# Editing a nanobody against an acyl carrier protein

The starting design is a nanobody that rests its CDR1, CDR2 and part of its framework against a helix of an acyl carrier protein from Actinomycetes, while CDR3 pairs with a short target strand.

Target sequence: MTTQPTDLDTLEKLVIQQIEEETGHQNVTLAGKLNELDMDSLTFSEVLMNLERQLGVGLDLVETFEINRDTSVADLLRAISAEL

Starting nanobody: QVQLQESGGGLVQPGGSLRLSCAASGDTSNILTMGWYRQAPGHQRELVAVKSIASPPLYTESVKGRFTISRDNARKMVYLQMNSLKPEDTAVYYCNAFVGNYYGDSIIFRYYWGQGTQVTVSS

Co-folded model of the target and the binder:
């Protein structure tokens, strides 16, 4: 069993799964806007915490990460992918 | 800004125990999670344990049942009780705080790190 996904498709599925689990939203897509998914600061921290556990590595997003009304699931996926 | 200060590292024999402490100071009101990460020479820094305000703690698989994270939100402290230590637990242990600050309708997230405390498990 791998603790680190080696491809983007696997990482995408994990990210979407954690967002759906923590927010209760269904059918989340890469184009989805994080602020429309009820992604407040605590929820986001829980999403990241669960992803770190599943990936087995720290996700110290480079210096800062911003969620504004334009920030998408794809933006989050890109930031996480860059740390792996 | 948040400052983190670790303590409690040291040299211990296999099977022994240590308790790490970390104190947060500065702008601590927006700390979302606190946790412990570790890095051995030649390895990436890895998650050990994290605790948010609300949720049960999460642990990396290799430490479950042996390590316990606890958090004192009023004192802005996080602790790591490490039992049944093994040579493979040898690493520098870093305290971490994840902070989210609102600026208008935006949230900016940032990690803060301590300087690290050495844990060495050796006979």
């Amino acid at each position: 069993m791998t603790t680190q996904p080696t491809d983007l498709d696997t990482l995408e599925k994990l990210v979407i799964q954690q967002i759906e689990e923590e927010t209760g939203h269904q059918n989340v897509t890469l184009a989805g806007k994080l602020n429309e998914l009820d992604m407040d600061s605590l929820t986001f921290s829980e999403v990241l915490m669960n992803l770190e556990r599943q990936l087995g590595v720290g996700l110290d997003l480079v210096e800062t990460f911003e969620i504004n009304r334009d920030t998408s699931v794809a933006d989050l996926l890109r930031a996480i992918s860059a740390e792996l | 800004q948040v400052q983190l200060q670790e303590s409690g590292g040291g040299l211990v024999q296999p099977g022994g125990s240590l308790r790490l402490s970390c104190a947060a100071s500065g702008d601590t009101s927006n700390i979302l999670t606190m946790g412990w990460y570790r890095q051995a020479p030649g390895h990436q820094r890895e998650l050990v344990a994290v605790k948010s305000i609300a949720s049960p703690p999460l642990y990396t698989e290799s430490v479950k049942g042996r390590f316990t994270i606890s958090r004192d939100n009023a004192r802005k402290m996080v602790y790591l009780q490490m039992n049944s230590l093994k040579p493979e637990d040898t690493a520098v242990y870093y305290c971490n705080a994840f902070v989210g600050n609102y600026y208008g309708d935006s949230i900016i997230f940032r990690y803060y790190w301590g300087q690290g405390t050495q844990v060495t498990v050796s006979s």

All structures and outcomes here are a model's predictions, plausible but untested by experiment. Numbering is sequential along each chain, with no antibody scheme.

The binder's Phe98 and Phe109 meet target Phe44, and its Val50 and Leu58 cover target Met49. Around these hydrophobic patches lie the target's acidic Asp40, Glu46, Glu52, Asp60 and Glu66. Each variant is compared with the baseline, the best design so far.

## Tyr111Asp

Can aspartate replace this CDR3 tyrosine? Tyr111Asp is strongly disfavored by the calculation. The tyrosine hydrogen-bonds to target Glu52 and the Leu59 backbone, and lies against Leu59, Asp60 and Leu61. The variant cannot be placed reliably, but repulsion from Glu52 and Asp60 is a likely cause.

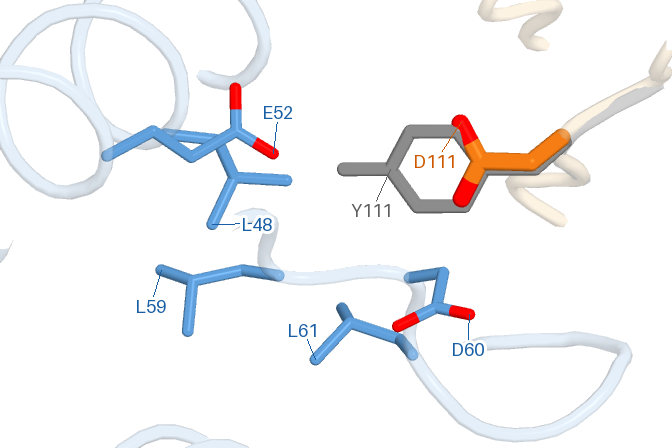
Tyr111Asp overlaid on the baseline pose, with the old side chain gray, the new one orange, and target residues including Glu52 and Asp60 blue. Only one of the repeated predictions is pictured each time, with dashes for its possible hydrogen bonds; only those that persist from model to model count as bonds in the text.

## Leu32Tyr

Does a ring suit CDR1? Leu32Tyr is predicted to destabilize the complex. Leucine touches target Ser41 and Ser45, whereas tyrosine hydrogen-bonds to Ser41 and leaves Ser45. Binder Tyr111 also loses its bond to target Glu52, suggesting that the bulk disturbs the wider fit.

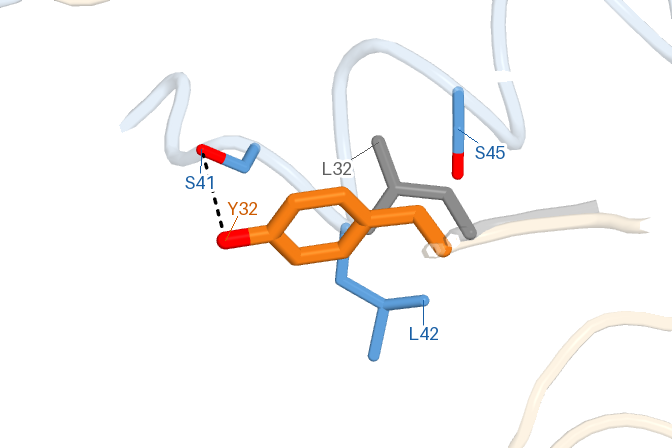
Leu32Tyr beside target Ser41, Leu42 and Ser45.

## Tyr111Lys

What about a positive charge at 111? Tyr111Lys is favored and becomes the baseline. Lysine gives up contact with target Leu61 but keeps the bond to the Leu59 backbone and forms a salt bridge with Glu52. Its long, positive side chain probably complements this acidic patch.

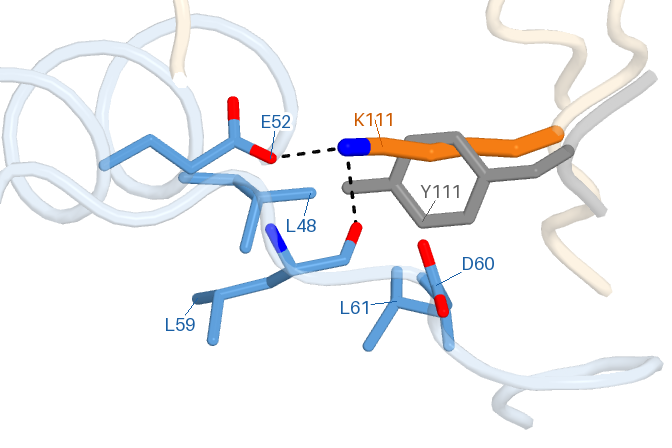
Tyr111Lys with target Glu52, Leu59 and Asp60.

## Ser55Arg + Leu58Ile

How does CDR2 take a paired change? Ser55Arg + Leu58Ile leaves predicted stability about level, so the baseline stays. Arginine trades serine's hydrogen bond to target Glu46 for packing there and a salt bridge with Glu22. Isoleucine, like leucine, covers target Met49, Asn50 and Arg53.

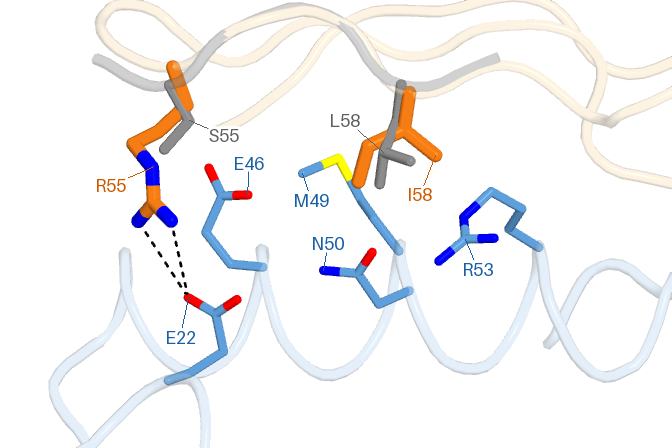
Ser55Arg + Leu58Ile with target Glu22, Glu46, Met49 and Arg53.

## Leu32Gly + Ser52Asp

What if CDR1 loses a side chain and CDR2 gains an acid? The calculation strongly disfavors Leu32Gly + Ser52Asp. Glycine leaves target Ser41 and only grazes Ser45. Aspartate puts a negative charge beside target Glu46, formerly serine's hydrogen-bond partner, and some framework contacts disappear. Either edit could be responsible.

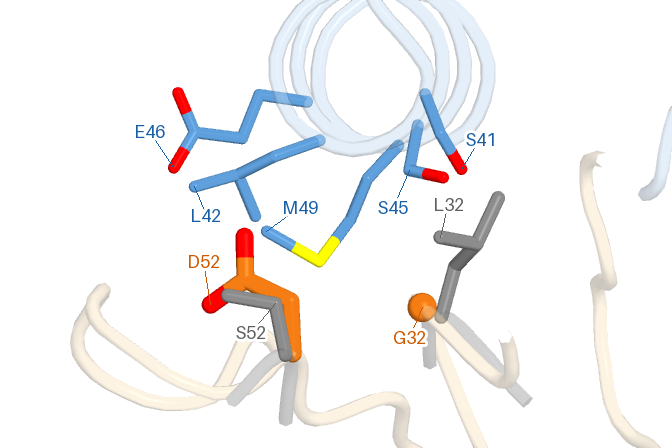
Leu32Gly + Ser52Asp near target Ser41, Ser45 and Glu46.

## Ser52Gly + Ile107Glu

And a glycine in CDR2 with an acid in CDR3? Ser52Gly + Ile107Glu is disfavored. Glycine drops the bond to target Glu46. Glutamate keeps the backbone pairing with target Ile67 and hydrogen-bonds to Ser41, but loses isoleucine's contact with Asp40, whose charge may repel it. The effects cannot be separated.

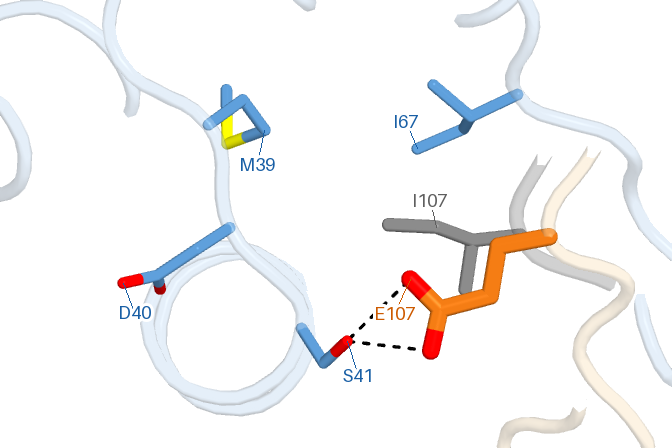
Ile107Glu with target Asp40, Ser41 and Ile67.

## Phe98Trp

Is there room for a bigger ring at the base of CDR3? Phe98Trp is predicted to destabilize the complex greatly. Phenylalanine nestles among target Phe44, Ser45, Leu48 and Leu61. Tryptophan keeps only Leu48 and reaches Val62, while some framework contacts are lost. The site appears too snug for it.

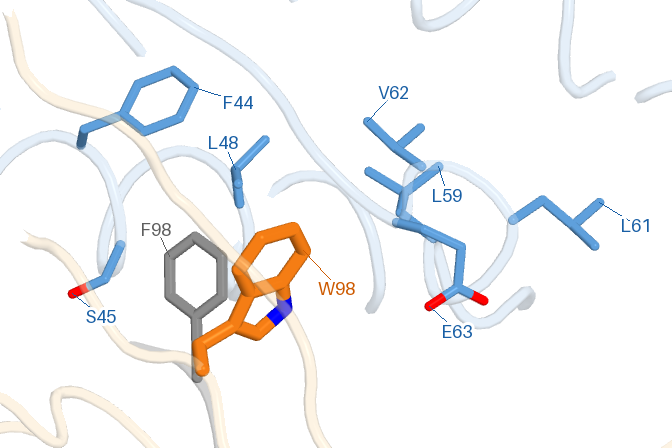
Phe98Trp among target Phe44, Leu48, Leu61 and Val62.

## Ile107Leu

Does branching matter at 107? Ile107Leu is disfavored by the calculation. Leucine retains target Ser41 and the Ile67 backbone pairing but loses Asp40, and binder Ser106 parts from target Asn68. These small shifts do not clearly explain the result.

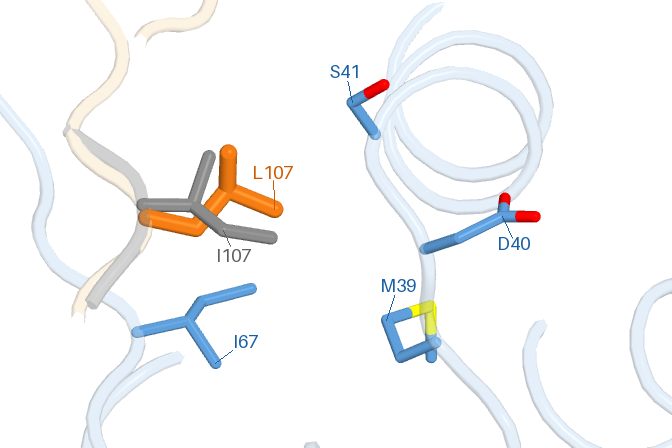
Ile107Leu beside target Asp40, Ser41 and Ile67.

## Leu58Asp + Ile107Thr

Can polar residues replace these hydrophobic ones? Leu58Asp + Ile107Thr is predicted to destabilize the complex. Aspartate gains a salt bridge with target Arg53 but forfeits leucine's packing along the helix. Threonine keeps only the backbone bond to target Ile67. The lost packing plausibly outweighs the new charge pair.

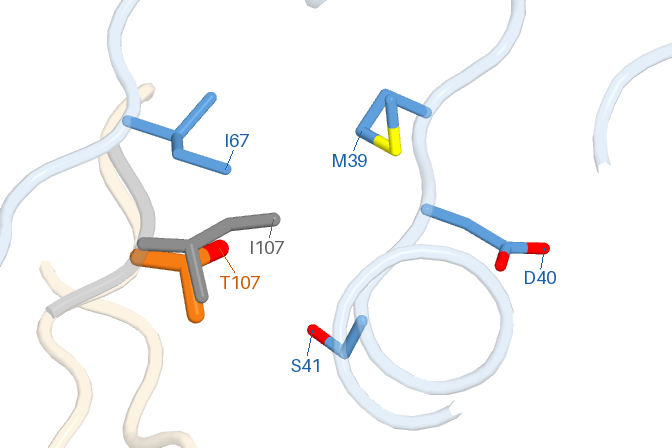
Ile107Thr near target Asp40, Ser41 and Ile67.

## Ser55Gly + Leu58Gly

What happens when CDR2 is pared back? Ser55Gly + Leu58Gly is heavily disfavored. Neither glycine holds a lasting contact, so serine's bond to target Glu46 and leucine's cover over Met49, Asn50 and Arg53 both vanish. Binder Leu47 picks up target Arg53, apparently too little to compensate.

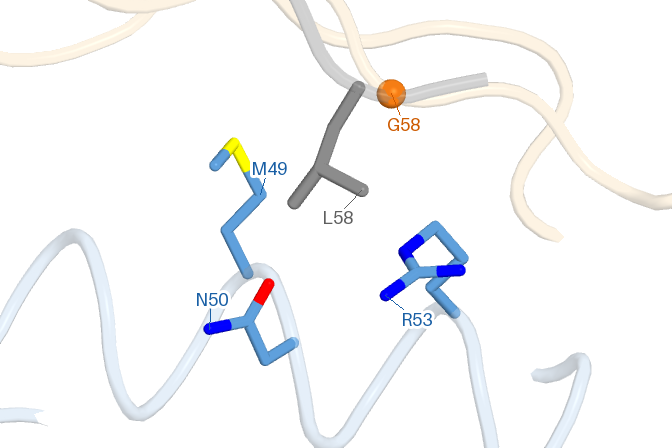
Leu58Gly opposite target Met49, Asn50 and Arg53.

## Ile107Leu + Lys111Tyr

How does leucine at 107 fare with tyrosine restored at 111? For Ile107Leu + Lys111Tyr, the predicted destabilization is large. Leucine again loses target Asp40, while tyrosine regains target Leu61 but cannot make the Glu52 salt bridge. Since Ile107Leu alone costs less, the comparison supports lysine at 111.

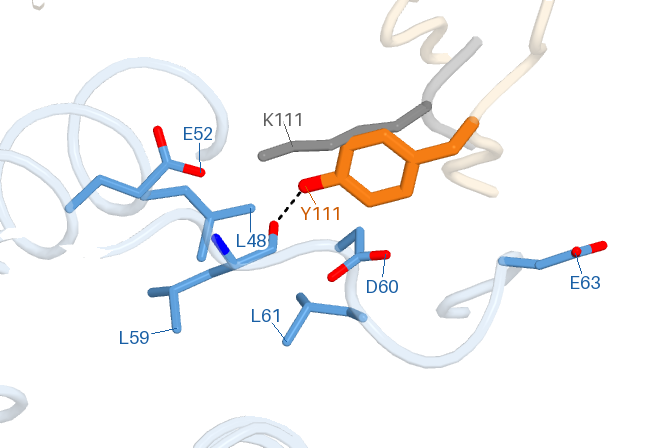
Lys111Tyr with target Glu52, Asp60 and Leu61.

## Ile108Val

Does a shorter side chain matter at 108 in CDR3? Ile108Val is neither favored nor disfavored, and is not kept. Isoleucine touches target Thr64 and Glu66, and valine only Glu66, so the Thr64 contact seems to contribute little.

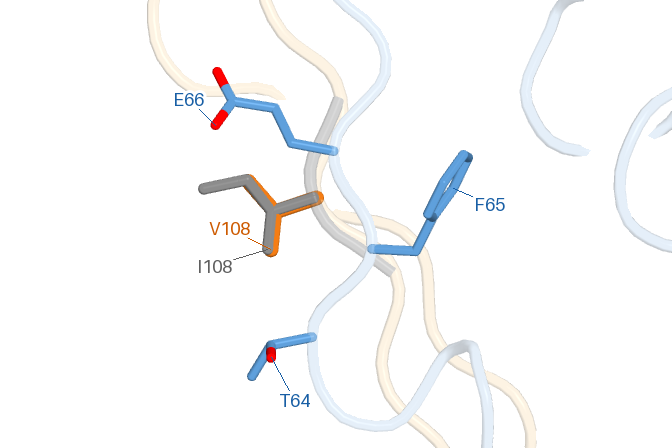
Ile108Val alongside target Thr64, Phe65 and Glu66.

## Ser55Tyr + Ile107Lys

What do a CDR2 ring and a CDR3 lysine do together? Ser55Tyr + Ile107Lys is predicted to stabilize the complex, and both edits join the baseline.

Tyrosine lies against target Leu42 and Glu46 in place of serine's hydrogen bond. Lysine exchanges packing on target Asp40 and Ser41 for a hydrogen bond to the Met39 backbone, still pairing with Ile67. Binder Thr33 gains a bond to target Ser45, while binder Ser52 loses its bond to target Glu46. Broader packing and a positive charge near Asp40 may both help.

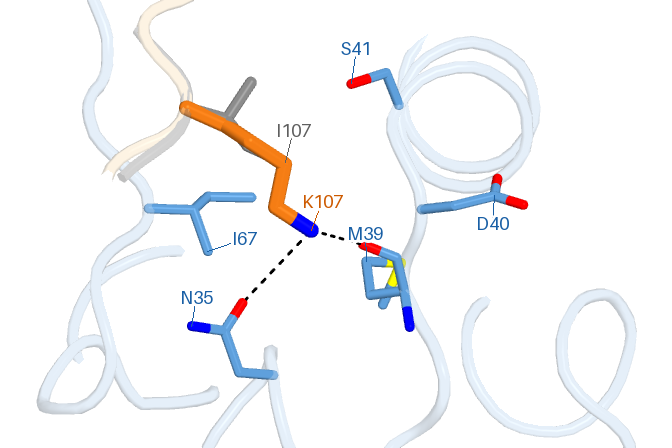
Ile107Lys with target Met39, Asp40 and Ile67.

## Lys107Phe + Phe109Ile

Can the CDR3 ring move from 109 to 107? The calculation disfavors Lys107Phe + Phe109Ile. The new phenylalanine spreads over target Met39, Asp40, Ser41, Phe44 and Ile67 but lacks lysine's bond to Met39. Isoleucine touches target Phe44 and Leu61, and the backbone pairing with Phe65 is lost. Extra packing may not repay those hydrogen bonds.

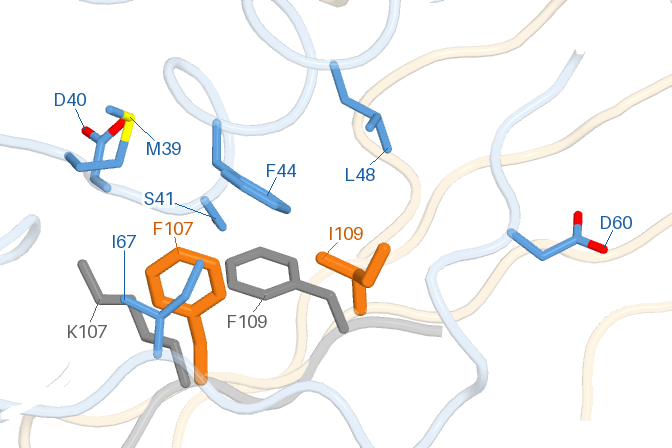
Lys107Phe + Phe109Ile with target Met39, Phe44 and Ile67.

## Tyr55Gly

Does position 55 need a side chain? Tyr55Gly is predicted to destabilize the complex. Tyrosine's contacts with target Leu42 and Glu46 disappear, and binder Thr33 lets go of target Ser45 and Met49. Bulk here may also help seat CDR1.

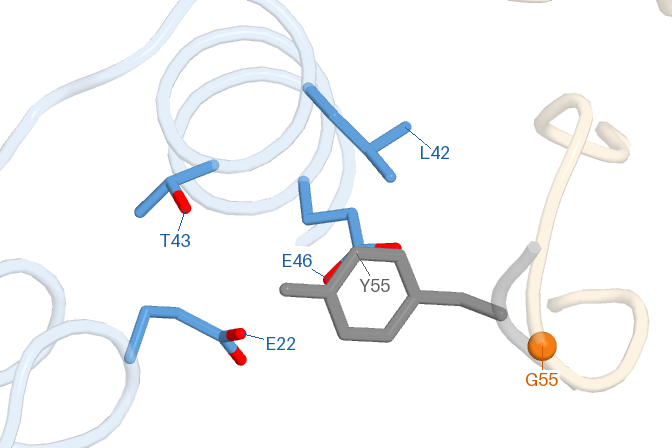
Tyr55Gly near target Leu42 and Glu46.

## Tyr55Arg + Ile108Thr

How does arginine at 55 combine with threonine at 108? Tyr55Arg + Ile108Thr is favored by the calculation and carried forward. Arginine keeps tyrosine's target partners, Leu42 and Glu46, and threonine keeps isoleucine's, Thr64 and Glu66. Binder Ser52 regains its bond to target Glu46, and binder Arg110 bonds to the backbone of target Val62.

Both replacements plausibly suit their acidic neighbors. Neither is tested alone, however, and arginine brings no gain in the earlier pairing with Leu58Ile.

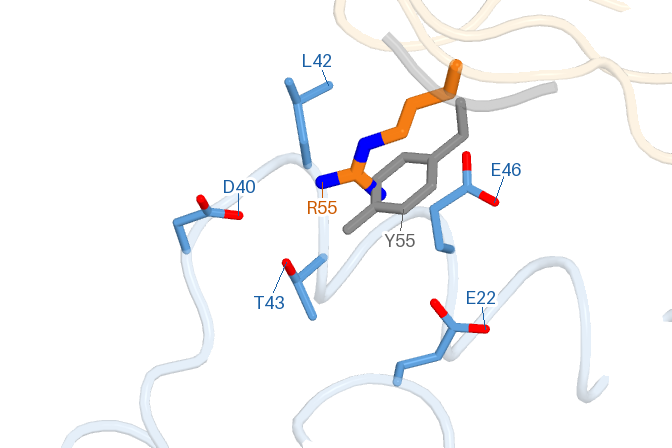
Tyr55Arg with target Glu22, Leu42 and Glu46.

## Ser52Lys

Would lysine suit position 52? Ser52Lys is disfavored. It replaces serine's hydrogen bond to target Glu46 with a salt bridge and leans on Met49, while binder Leu58 loses target Asn50. Crowding is possible, but the contacts do not settle the cause.

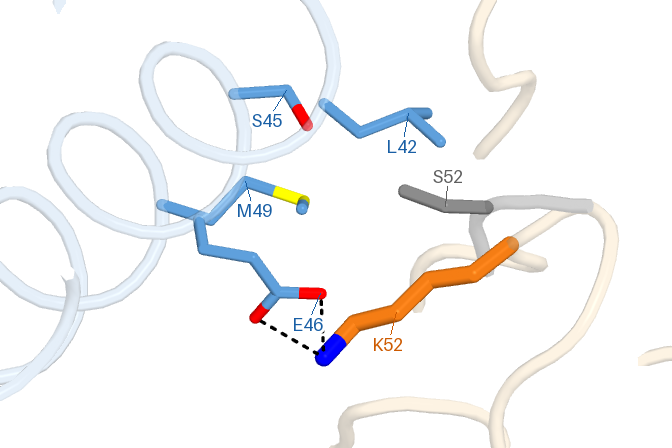
Ser52Lys beside target Glu46 and Met49.

## Phe98Tyr

What does a hydroxyl do on the ring at 98? Phe98Tyr is predicted to destabilize the complex severely. Tyrosine keeps target Ser45, Leu48 and Met49 but loses Phe44 and Leu61. Binder Arg45's salt bridge with target Asp60 breaks, as does binder Phe109's pairing with target Phe65. As with tryptophan, a larger, more polar ring seems to fit poorly.

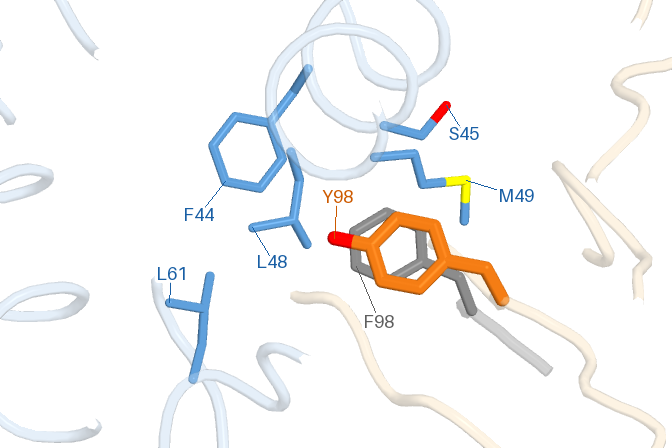
Phe98Tyr among target Phe44, Leu48 and Leu61.

## The final design: Ser55Arg + Ile107Lys + Ile108Thr + Tyr111Lys

The best design overall is strongly favored over the start, and its interface is predicted with confidence.

Final sequence: QVQLQESGGGLVQPGGSLRLSCAASGDTSNILTMGWYRQAPGHQRELVAVKSIARPPLYTESVKGRFTISRDNARKMVYLQMNSLKPEDTAVYYCNAFVGNYYGDSKTFRKYWGQGTQVTVSS

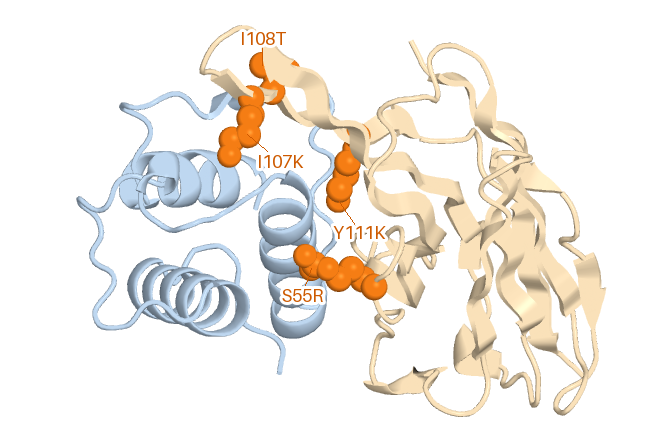
The final complex, with the target pale blue, the binder pale orange and the changed side chains as orange spheres.

## What this target wants

The predictions favor a closely fitted hydrophobic center. On the binder, that means phenylalanine at 98, leucine or perhaps isoleucine at 58, and probably Phe109, with the CDR3 backbone paired to target Phe65 and Ile67.

Around that center they favor long, positive side chains. The clearest case is binder Lys111 facing target Glu52, while the binder's Lys107 and Arg55 are supported only in combinations. Binder position 55 appears to need reach, 52 does best as serine and 32 as leucine, and 108 tolerates smaller branched residues.

The calculations argue against acids facing the target's acidic patches, glycines that strip away packing, and larger rings at 98. A new salt bridge is not enough by itself: variants that gain one at binder position 52 or 58 while losing packing along the helix are disfavored.